Designing a minibinder against UPF0235 protein J0J09_11950

The target, UPF0235 protein J0J09_11950 from Alphaproteobacteria, or possibly one domain of it: MKPAFELRPGGVRLHIRATPNAGLDRIDGFETRDDGAAVLRVRVSAVPDKGKANAALIALLARTLGVPKSAITLVAGETARFKTLEIAGDPATLADALAHLG

The starting binder, 94 residues long: RPLAVARARLRAPAGEPPAANFPYKDFFFLVLVESDGTFSLKAFRNGRVVREERGQVPVDDNELEAEMVVEPDGRITVSARVRDVELRVEVSDR

Co-folded model of the target and the binder:
């Protein structure tokens, strides 16, 4: 089973499933994909135009985790629904905050 | 016998705290070893902590072993070990 997030020096690497154009911004908890990989489900109202949905995802996560938007970098899946983000900060604090979203 | 088993074995590189996490249904299990040696195993249900075990381990390069076992009767057991310290929580999905 691959974890929904991994701790890294200076932060965490988070795997998400993003749903744009959803009518609201919401984090829906964790799920396990058919291949056993875990992701955090995230919905945003922003349309799937390049950049807009990704910016909305970053803004929602930043607000939710209490970090600046600049602490969050999209590192994979720019045009895909399954995305990987790197979040800068204290890894244990971030991990605990992420676990509360389940 | 068990319905599901998930395992993690992690050696943290220098400067990285070891951690494992296991989602299952409306549960989420988090295992952390922090830089001050705090070792914790928490079970969350719908975003709230419902079980927690804590221990203390030396502040050095630690290897974490963790396991989630789901039984047919709905019992879910998560165990974690660092060195000679073992933490264990049990919850039920029923």
């Amino acid at each position: 089973m691959k974890p929904a997030f991994e701790l890294r020096p200076g932060g965490v690497r988070l795997h998400i499933r993003a749903t744009p154009n959803a009518g609201l911004d919401r984090i829906d908890g964790f799920e396990t994909r058919d291949d056993g990989a875990a992701v955090l489900r995230v919905r945003v109202s922003a349309v799937p135009d390049k950049g807009k949905a990704n910016a909305a995802l970053i803004a929602l996560l930043a607000r939710t985790l209490g970090v600046p938007k600049s602490a969050i970098t999209l590192v994979a899946g720019e045009t895909a629904r399954f995305k990987t983000l790197e979040i800068a900060g204290d890894p244990a604090t971030l991990a605990d905050a992420l676990a509360h979203l389940g | 016998r068990p319905l599901a088993v998930a395992r993690a074995r992690l050696r943290a590189p220098a400067g990285e705290p070891p951690a494992a996490n296991f989602p299952y249904k409306d549960f989420f299990f988090l295992v952390l070893v922090e830089s001050d040696g705090t070792f914790s195993l928490k079970a969350f249900r719908n975003g709230r902590v419902v079980r927690e075990e804590r221990g203390q381990v030396p502040v050095d390069d630690n290897e974490l072993e963790a396991e989630m076992v789901v039984e047919p009767d709905g019992r879910i057991t998560v165990s974690a070990r660092v060195r000679d310290v073992e933490l264990r929580v049990e919850v039920s999905d029923r």

The site combines the target's strand residues Phe5, Leu7, Phe30, Thr32 and Ala38, a helical face of Pro91, Ala92, Ala95, Asp96, Ala99 and His100, and loop residues Met1, Leu101 and Gly102. The binder meets it mainly with strand side chains, and its Lys42 forms a salt bridge with target Asp96. All structures and outcomes here are computed predictions, not measurements. Changes always refer to the binder.

The first trial is Glu16Leu + Asn46Asp, with affinity estimated to be close to that of the start. Loop residue 16 already touches target Arg8 and Pro9, and leucine adds Leu7 and Pro91, while binder Glu34 loses target Ala92. Residue 46, also in a loop, only grazes target Gly102 in either form. Neither change is kept.

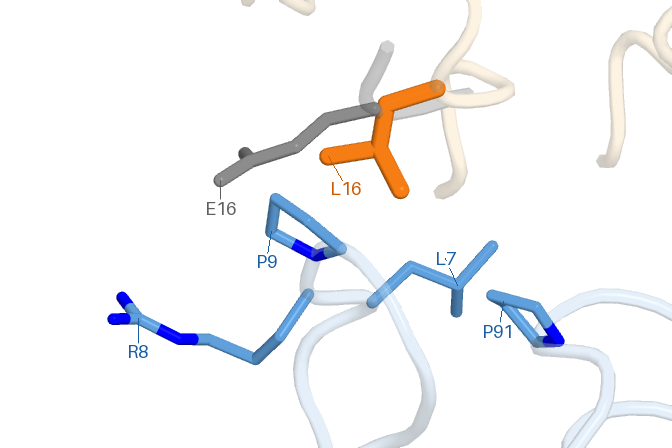
Glu16Leu beside target Leu7, Arg8, Pro9 and Pro91, with the old side chain gray, the new one orange and target residues blue. The close-ups each come from a single predicted structure, whose polar contacts are dashed; some don't hold up in repeat predictions, and the text doesn't count them.

Glu34Leu + Phe44Lys makes predicted binding much weaker, and no reliable complex emerges. In the running best, Glu34 on the third strand rests against target Ala92, and Phe44 on the fourth covers target Ala99 and His100. A charge on that largely nonpolar patch may be costly, though the two changes cannot be separated.

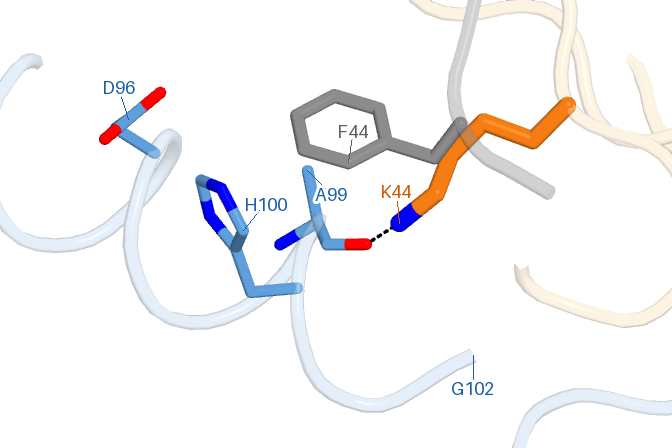
Phe44Lys with target Asp96, Ala99, His100 and Gly102.

The modelled interface for Phe28Arg + Leu32Ala is likely far worse, with the binder's placement uncertain. Both positions lie on the third strand, where Phe28 meets target Phe5, Phe30 and Ala99, and Leu32 meets target Ala92. Arginine brings charge among hydrophobic groups and alanine shortens the reach to the helix, so either could be responsible.

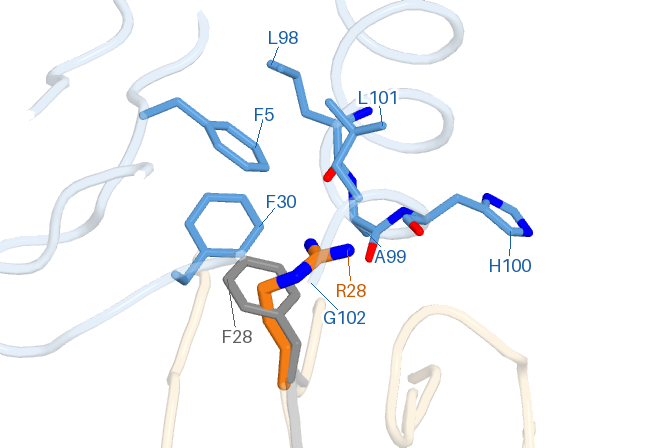
Phe28Arg laid onto the earlier design's pose, near target Phe5, Phe30 and Ala99.

Under Phe44Met + Asn46Gln, the interaction is predicted to be strongly disfavoured, again without a dependable pose. A flexible methionine may cover target Ala99 and His100 less well than the ring, but both swaps are chemically mild, and the earlier contacts do not explain so large a loss.

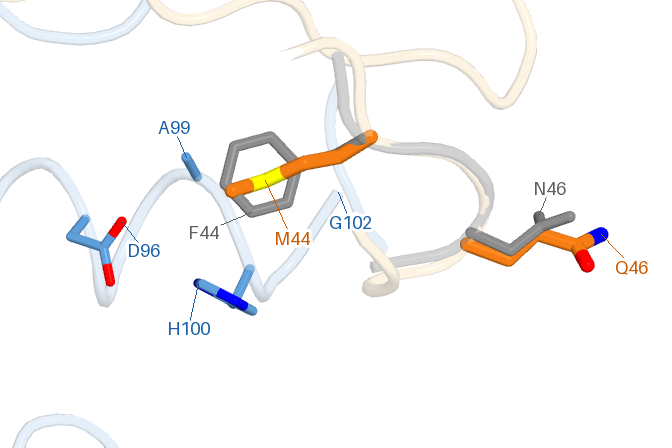
Phe44Met + Asn46Gln with target Asp96, Ala99, His100 and Gly102.

The computed interaction of Leu32Tyr + Gly47Phe loses a great deal of strength, and its geometry is unresolved. Tyrosine may crowd target Ala92. Gly47, in a loop, makes a backbone hydrogen bond to target Gly102, which could depend on a conformation that glycine adopts more easily than phenylalanine.

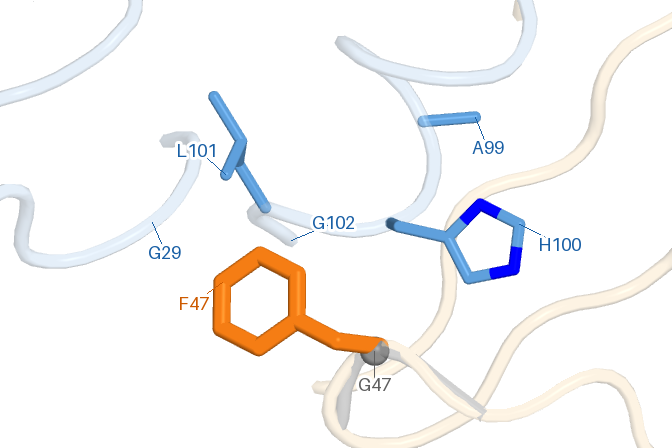
Gly47Phe laid onto the earlier design's pose, near target His100, Leu101 and Gly102.

The affinity of Pro13Gly + Glu16Thr is estimated to be higher, and this becomes the running best. Thr16 keeps the contacts with target Arg8 and Pro9 and adds Leu7, while residue 13 has no lasting contact before or after. Leucine at 16 also reaches Leu7 without an overall gain, so that contact is an incomplete explanation; a freer loop may contribute.

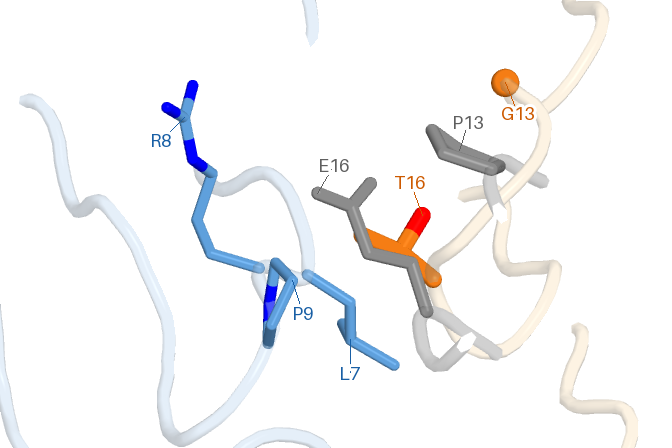
Pro13Gly + Glu16Thr with target Leu7, Arg8 and Pro9.

Pro17Ala + Leu32Phe makes modelled binding much weaker. Loop residue Pro17 sits against target Leu7 and Pro91, whereas alanine only brushes Leu7. Phe32 extends beyond target Ala92 to Leu7 and Ala95, but binder Glu34 loses Ala92. The ring's wider reach apparently either fails to repay those losses or itself disturbs the fit.

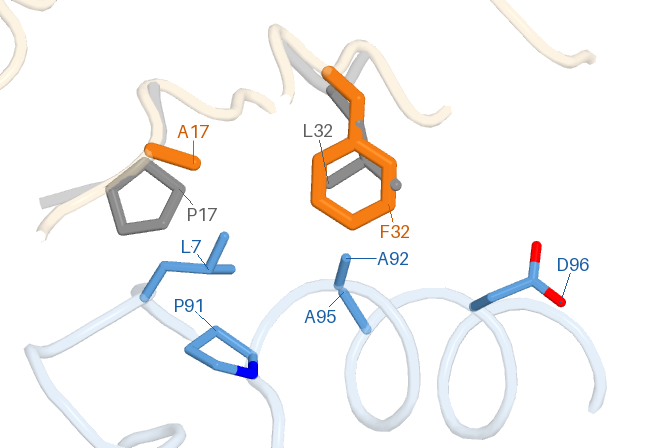
Pro17Ala + Leu32Phe with target Leu7, Pro91, Ala92 and Ala95.

For Asn21Pro + Asp84Gly, the predicted interface is likely far worse. Asn21, on the second strand, hydrogen bonds to the backbone of target Ala4 and Phe5. Proline touches Pro3 and Phe5 but loses those bonds, and its constrained backbone suits a strand poorly. Loop residue 84 has no stable target contact in either form, though an effect on the fold is possible.

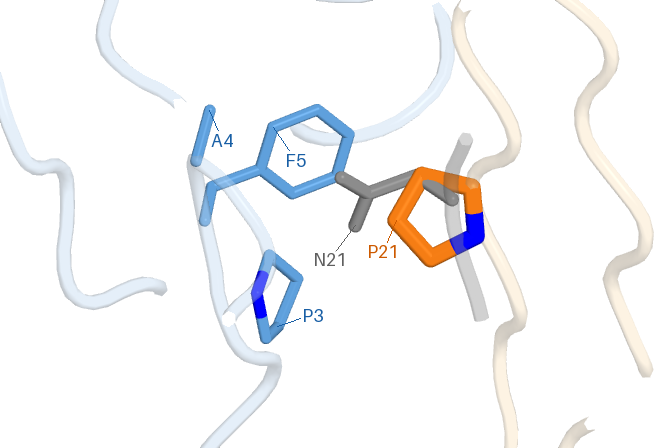
Asn21Pro with target Pro3, Ala4 and Phe5.

Under Asn21Met + Phe28Asn, the interaction is predicted to be favoured, and both changes carry forward. Met21 gives up the backbone hydrogen bonds and lies against target Phe5 and Phe30. Asn28 leaves Phe5, still touches Phe30 and Ala99, and hydrogen bonds to the backbone of target Ala99 and Leu101. Binder Leu30 trades target Phe5 for Asp96, and binder Pro23 loses target Ala38. The pair seems to exchange roles, with methionine covering the aromatic rings and asparagine satisfying backbone groups at the helix end. Losing Asn21's bonds is therefore tolerable in this setting.

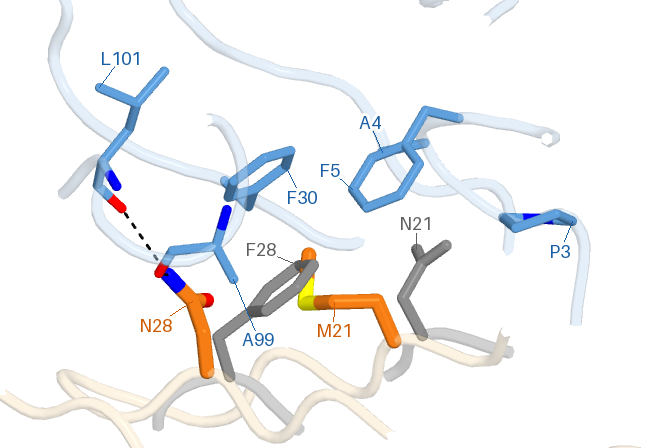
Asn21Met + Phe28Asn with target Phe5, Phe30, Ala99 and Leu101.

The modelled interaction of Leu30Pro + Gly47Gln loses much of its strength, leaving no trustworthy pose. Leu30 lies along target Ala95, Asp96 and Ala99, and proline probably both removes that cover and distorts the third strand. Gly47 by now only skims target His100 and Gly102, but replacing it may still strain its loop.

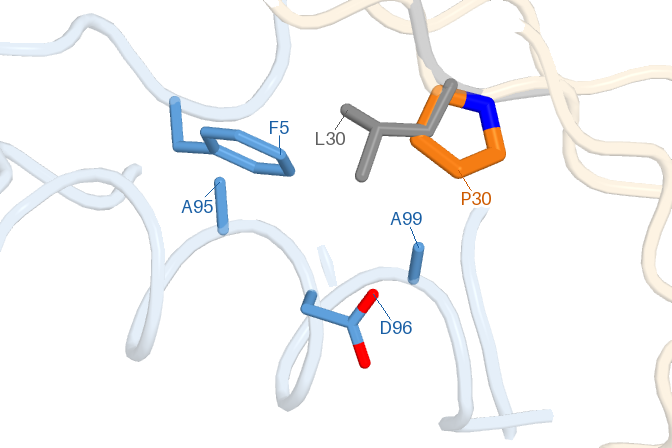
Leu30Pro laid onto the earlier design's pose, near target Phe5, Ala95, Asp96 and Ala99.

The affinity of Glu34Ser + Gly47Asp is estimated to be far lower. The short serine no longer holds target Ala92, Asp47 just brushes target His100, and binder Leu30 loses target Asp96. Thinner packing on the helix may matter, as may the loss of glycine.

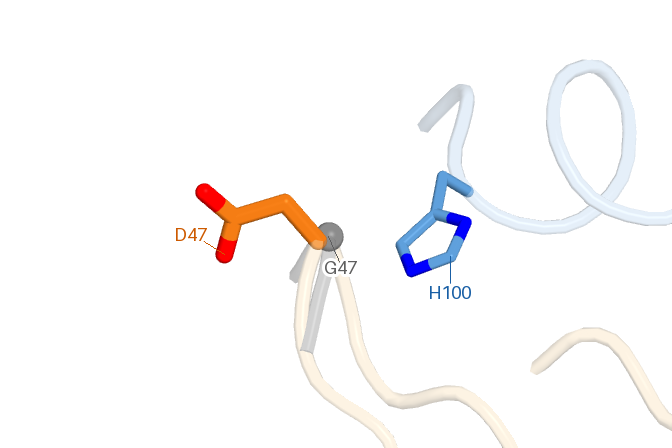
Gly47Asp with target His100.

Glu34Phe + Phe44Tyr makes predicted binding about the same, and is not kept. Phe34 retains target Ala92, suggesting that a charge is not essential there. Tyr44 still covers target Ala99 and His100 and adds a hydrogen bond to Asp96. That may be offset as binder Pro17 loses target Pro91 and binder Leu30 loses Asp96.

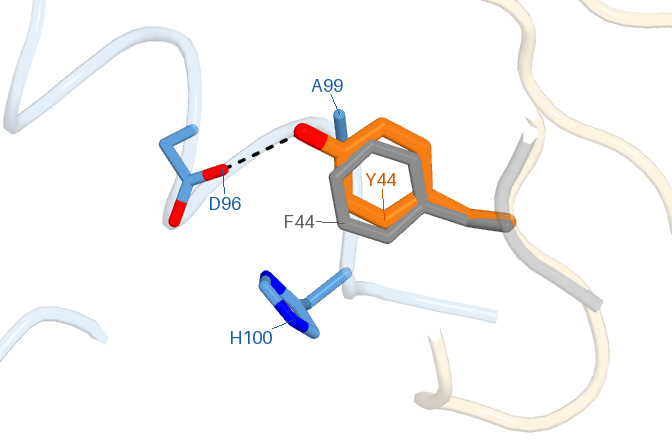
Phe44Tyr with target Asp96, Ala99 and His100.

The computed interface for Leu32Ser + Phe44Leu is likely far worse. Leu44 preserves the contacts with target Ala99 and His100, but Ser32 lets go of Ala92. Binder Pro17 loses target Leu7 and Pro91, and binder Asn28 loses target Phe30, although Met21 gains target Ala99. The small polar residue at 32 is the likelier cause, perhaps by unseating this side of the binder.

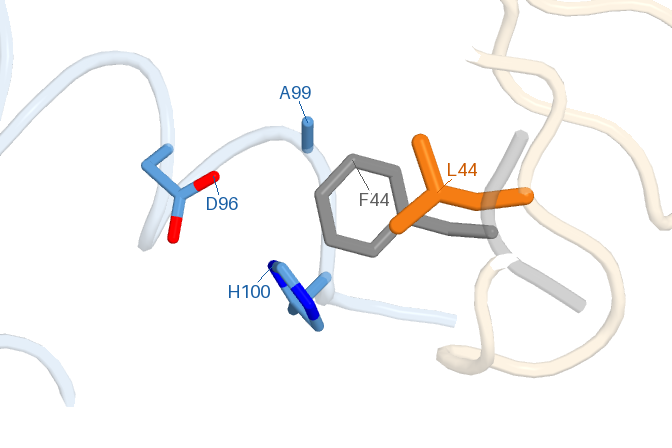
Phe44Leu with target Asp96, Ala99 and His100.

Under Pro18Met + Phe44Ile, the interaction is predicted to be favoured, giving a new running best. Met18, on the second strand, lightly touches target Leu7 where proline had no steady contact, and Ile44 keeps target Ala99 and His100. Binder Thr16 loses target Leu7 and Arg8, and binder Asn28 loses target Phe30. The contacts do not explain the gain, though both new residues generally suit strands.

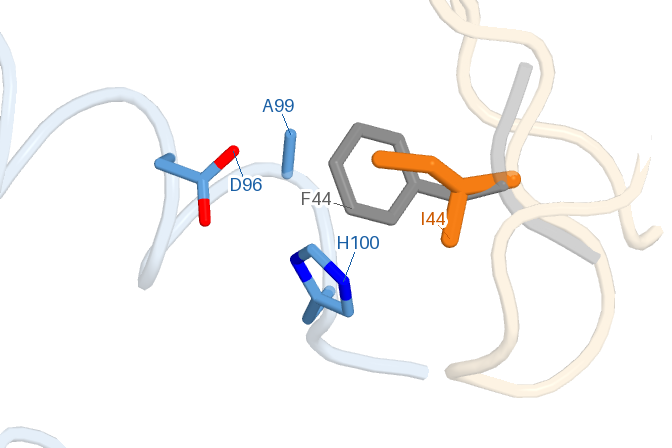
Phe44Ile with target Asp96, Ala99 and His100.

The modelled interaction of Pro23Phe + Ile44Leu keeps roughly the strength of the running best, which stays in place. On the second strand, Phe23 extends proline's contact with target Phe30 to Glu31 and Ala38. Leu44 covers the same residues as isoleucine, binder Met21 gains target Ala99, and binder Leu30 gains target Ala95. Leucine thus appears acceptable at 44, strengthening the earlier suspicion of Ser32.

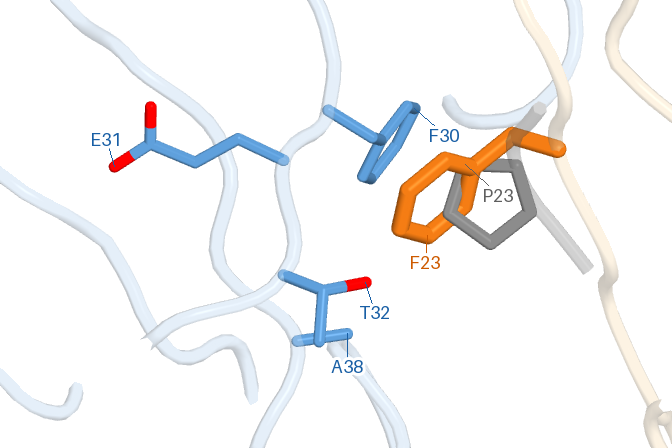
Pro23Phe with target Phe30, Glu31, Thr32 and Ala38.

The affinity of Pro17Gln + Pro23Phe is estimated to be close to that of the running best, and neither change is kept. Gln17 holds target Pro91 and exchanges Leu7 for Ala92, while Phe23 again reaches target Phe30, Glu31 and Ala38. Binder Met21, Asn28 and Leu30 pick up target Ala99, Phe30 and Ala95, respectively. Once more, broader contact brings no clear predicted benefit.

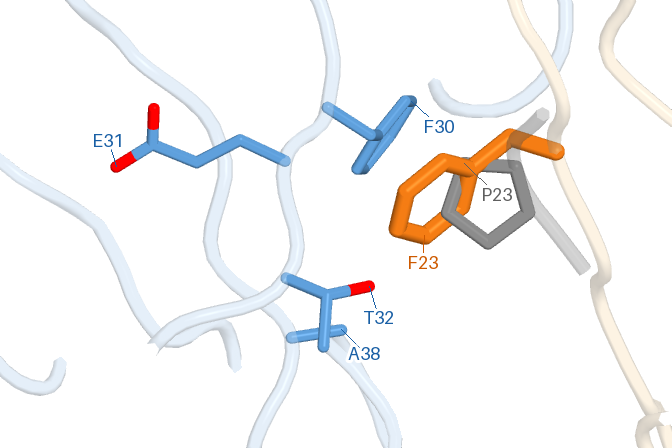
Pro23Phe, here paired with Pro17Gln, beside target Phe30, Glu31, Thr32 and Ala38.

The best design overall carries Pro13Gly + Glu16Thr + Pro18Met + Asn21Met + Phe28Asn + Phe44Ile. Its interface is confidently modelled, and it is predicted to bind far better than the start.

Its sequence: RPLAVARARLRAGAGTPMAAMFPYKDFNFLVLVESDGTFSLKAIRNGRVVREERGQVPVDDNELEAEMVVEPDGRITVSARVRDVELRVEVSDR

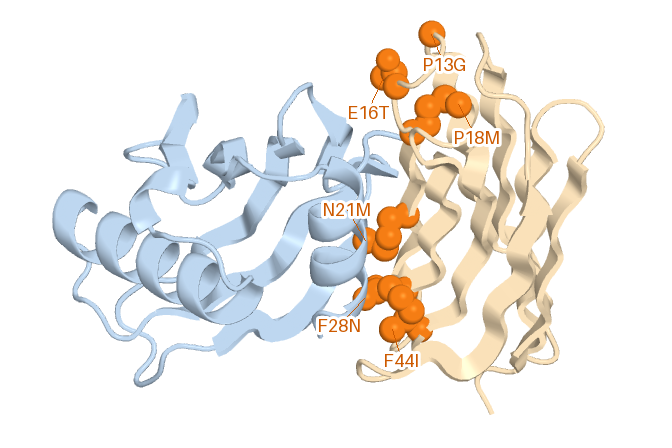
The final complex, with the target pale blue, the binder pale orange and side chains that differ from the start as orange spheres.

The predictions favor a binder that covers the target's alanine-rich helix with moderately sized hydrophobic side chains: Leu32 on Ala92, Leu30 on Asp96 and Ala99, and Ile44 on Ala99 and His100, with leucine or an aromatic ring also workable at 44. Binder Lys42 pairs with target Asp96 in both the starting and final designs, although it is never varied. The models also favor Met21 on target Phe5 and Phe30 together with Asn28 bonding to the backbone at the helix end. Binder position 17 seems to need a side chain that reaches target Pro91, and position 34 accepts glutamate or phenylalanine against target Ala92.

The predictions argue against replacing binder Leu32 or Gly47, introducing proline at strand positions 21 or 30, and placing a positive charge at 28 or 44. Each warning rests on paired changes, so individual blame remains uncertain. Extra contacts at the edge of the site, such as those of Phe23, bring no evident predicted gain.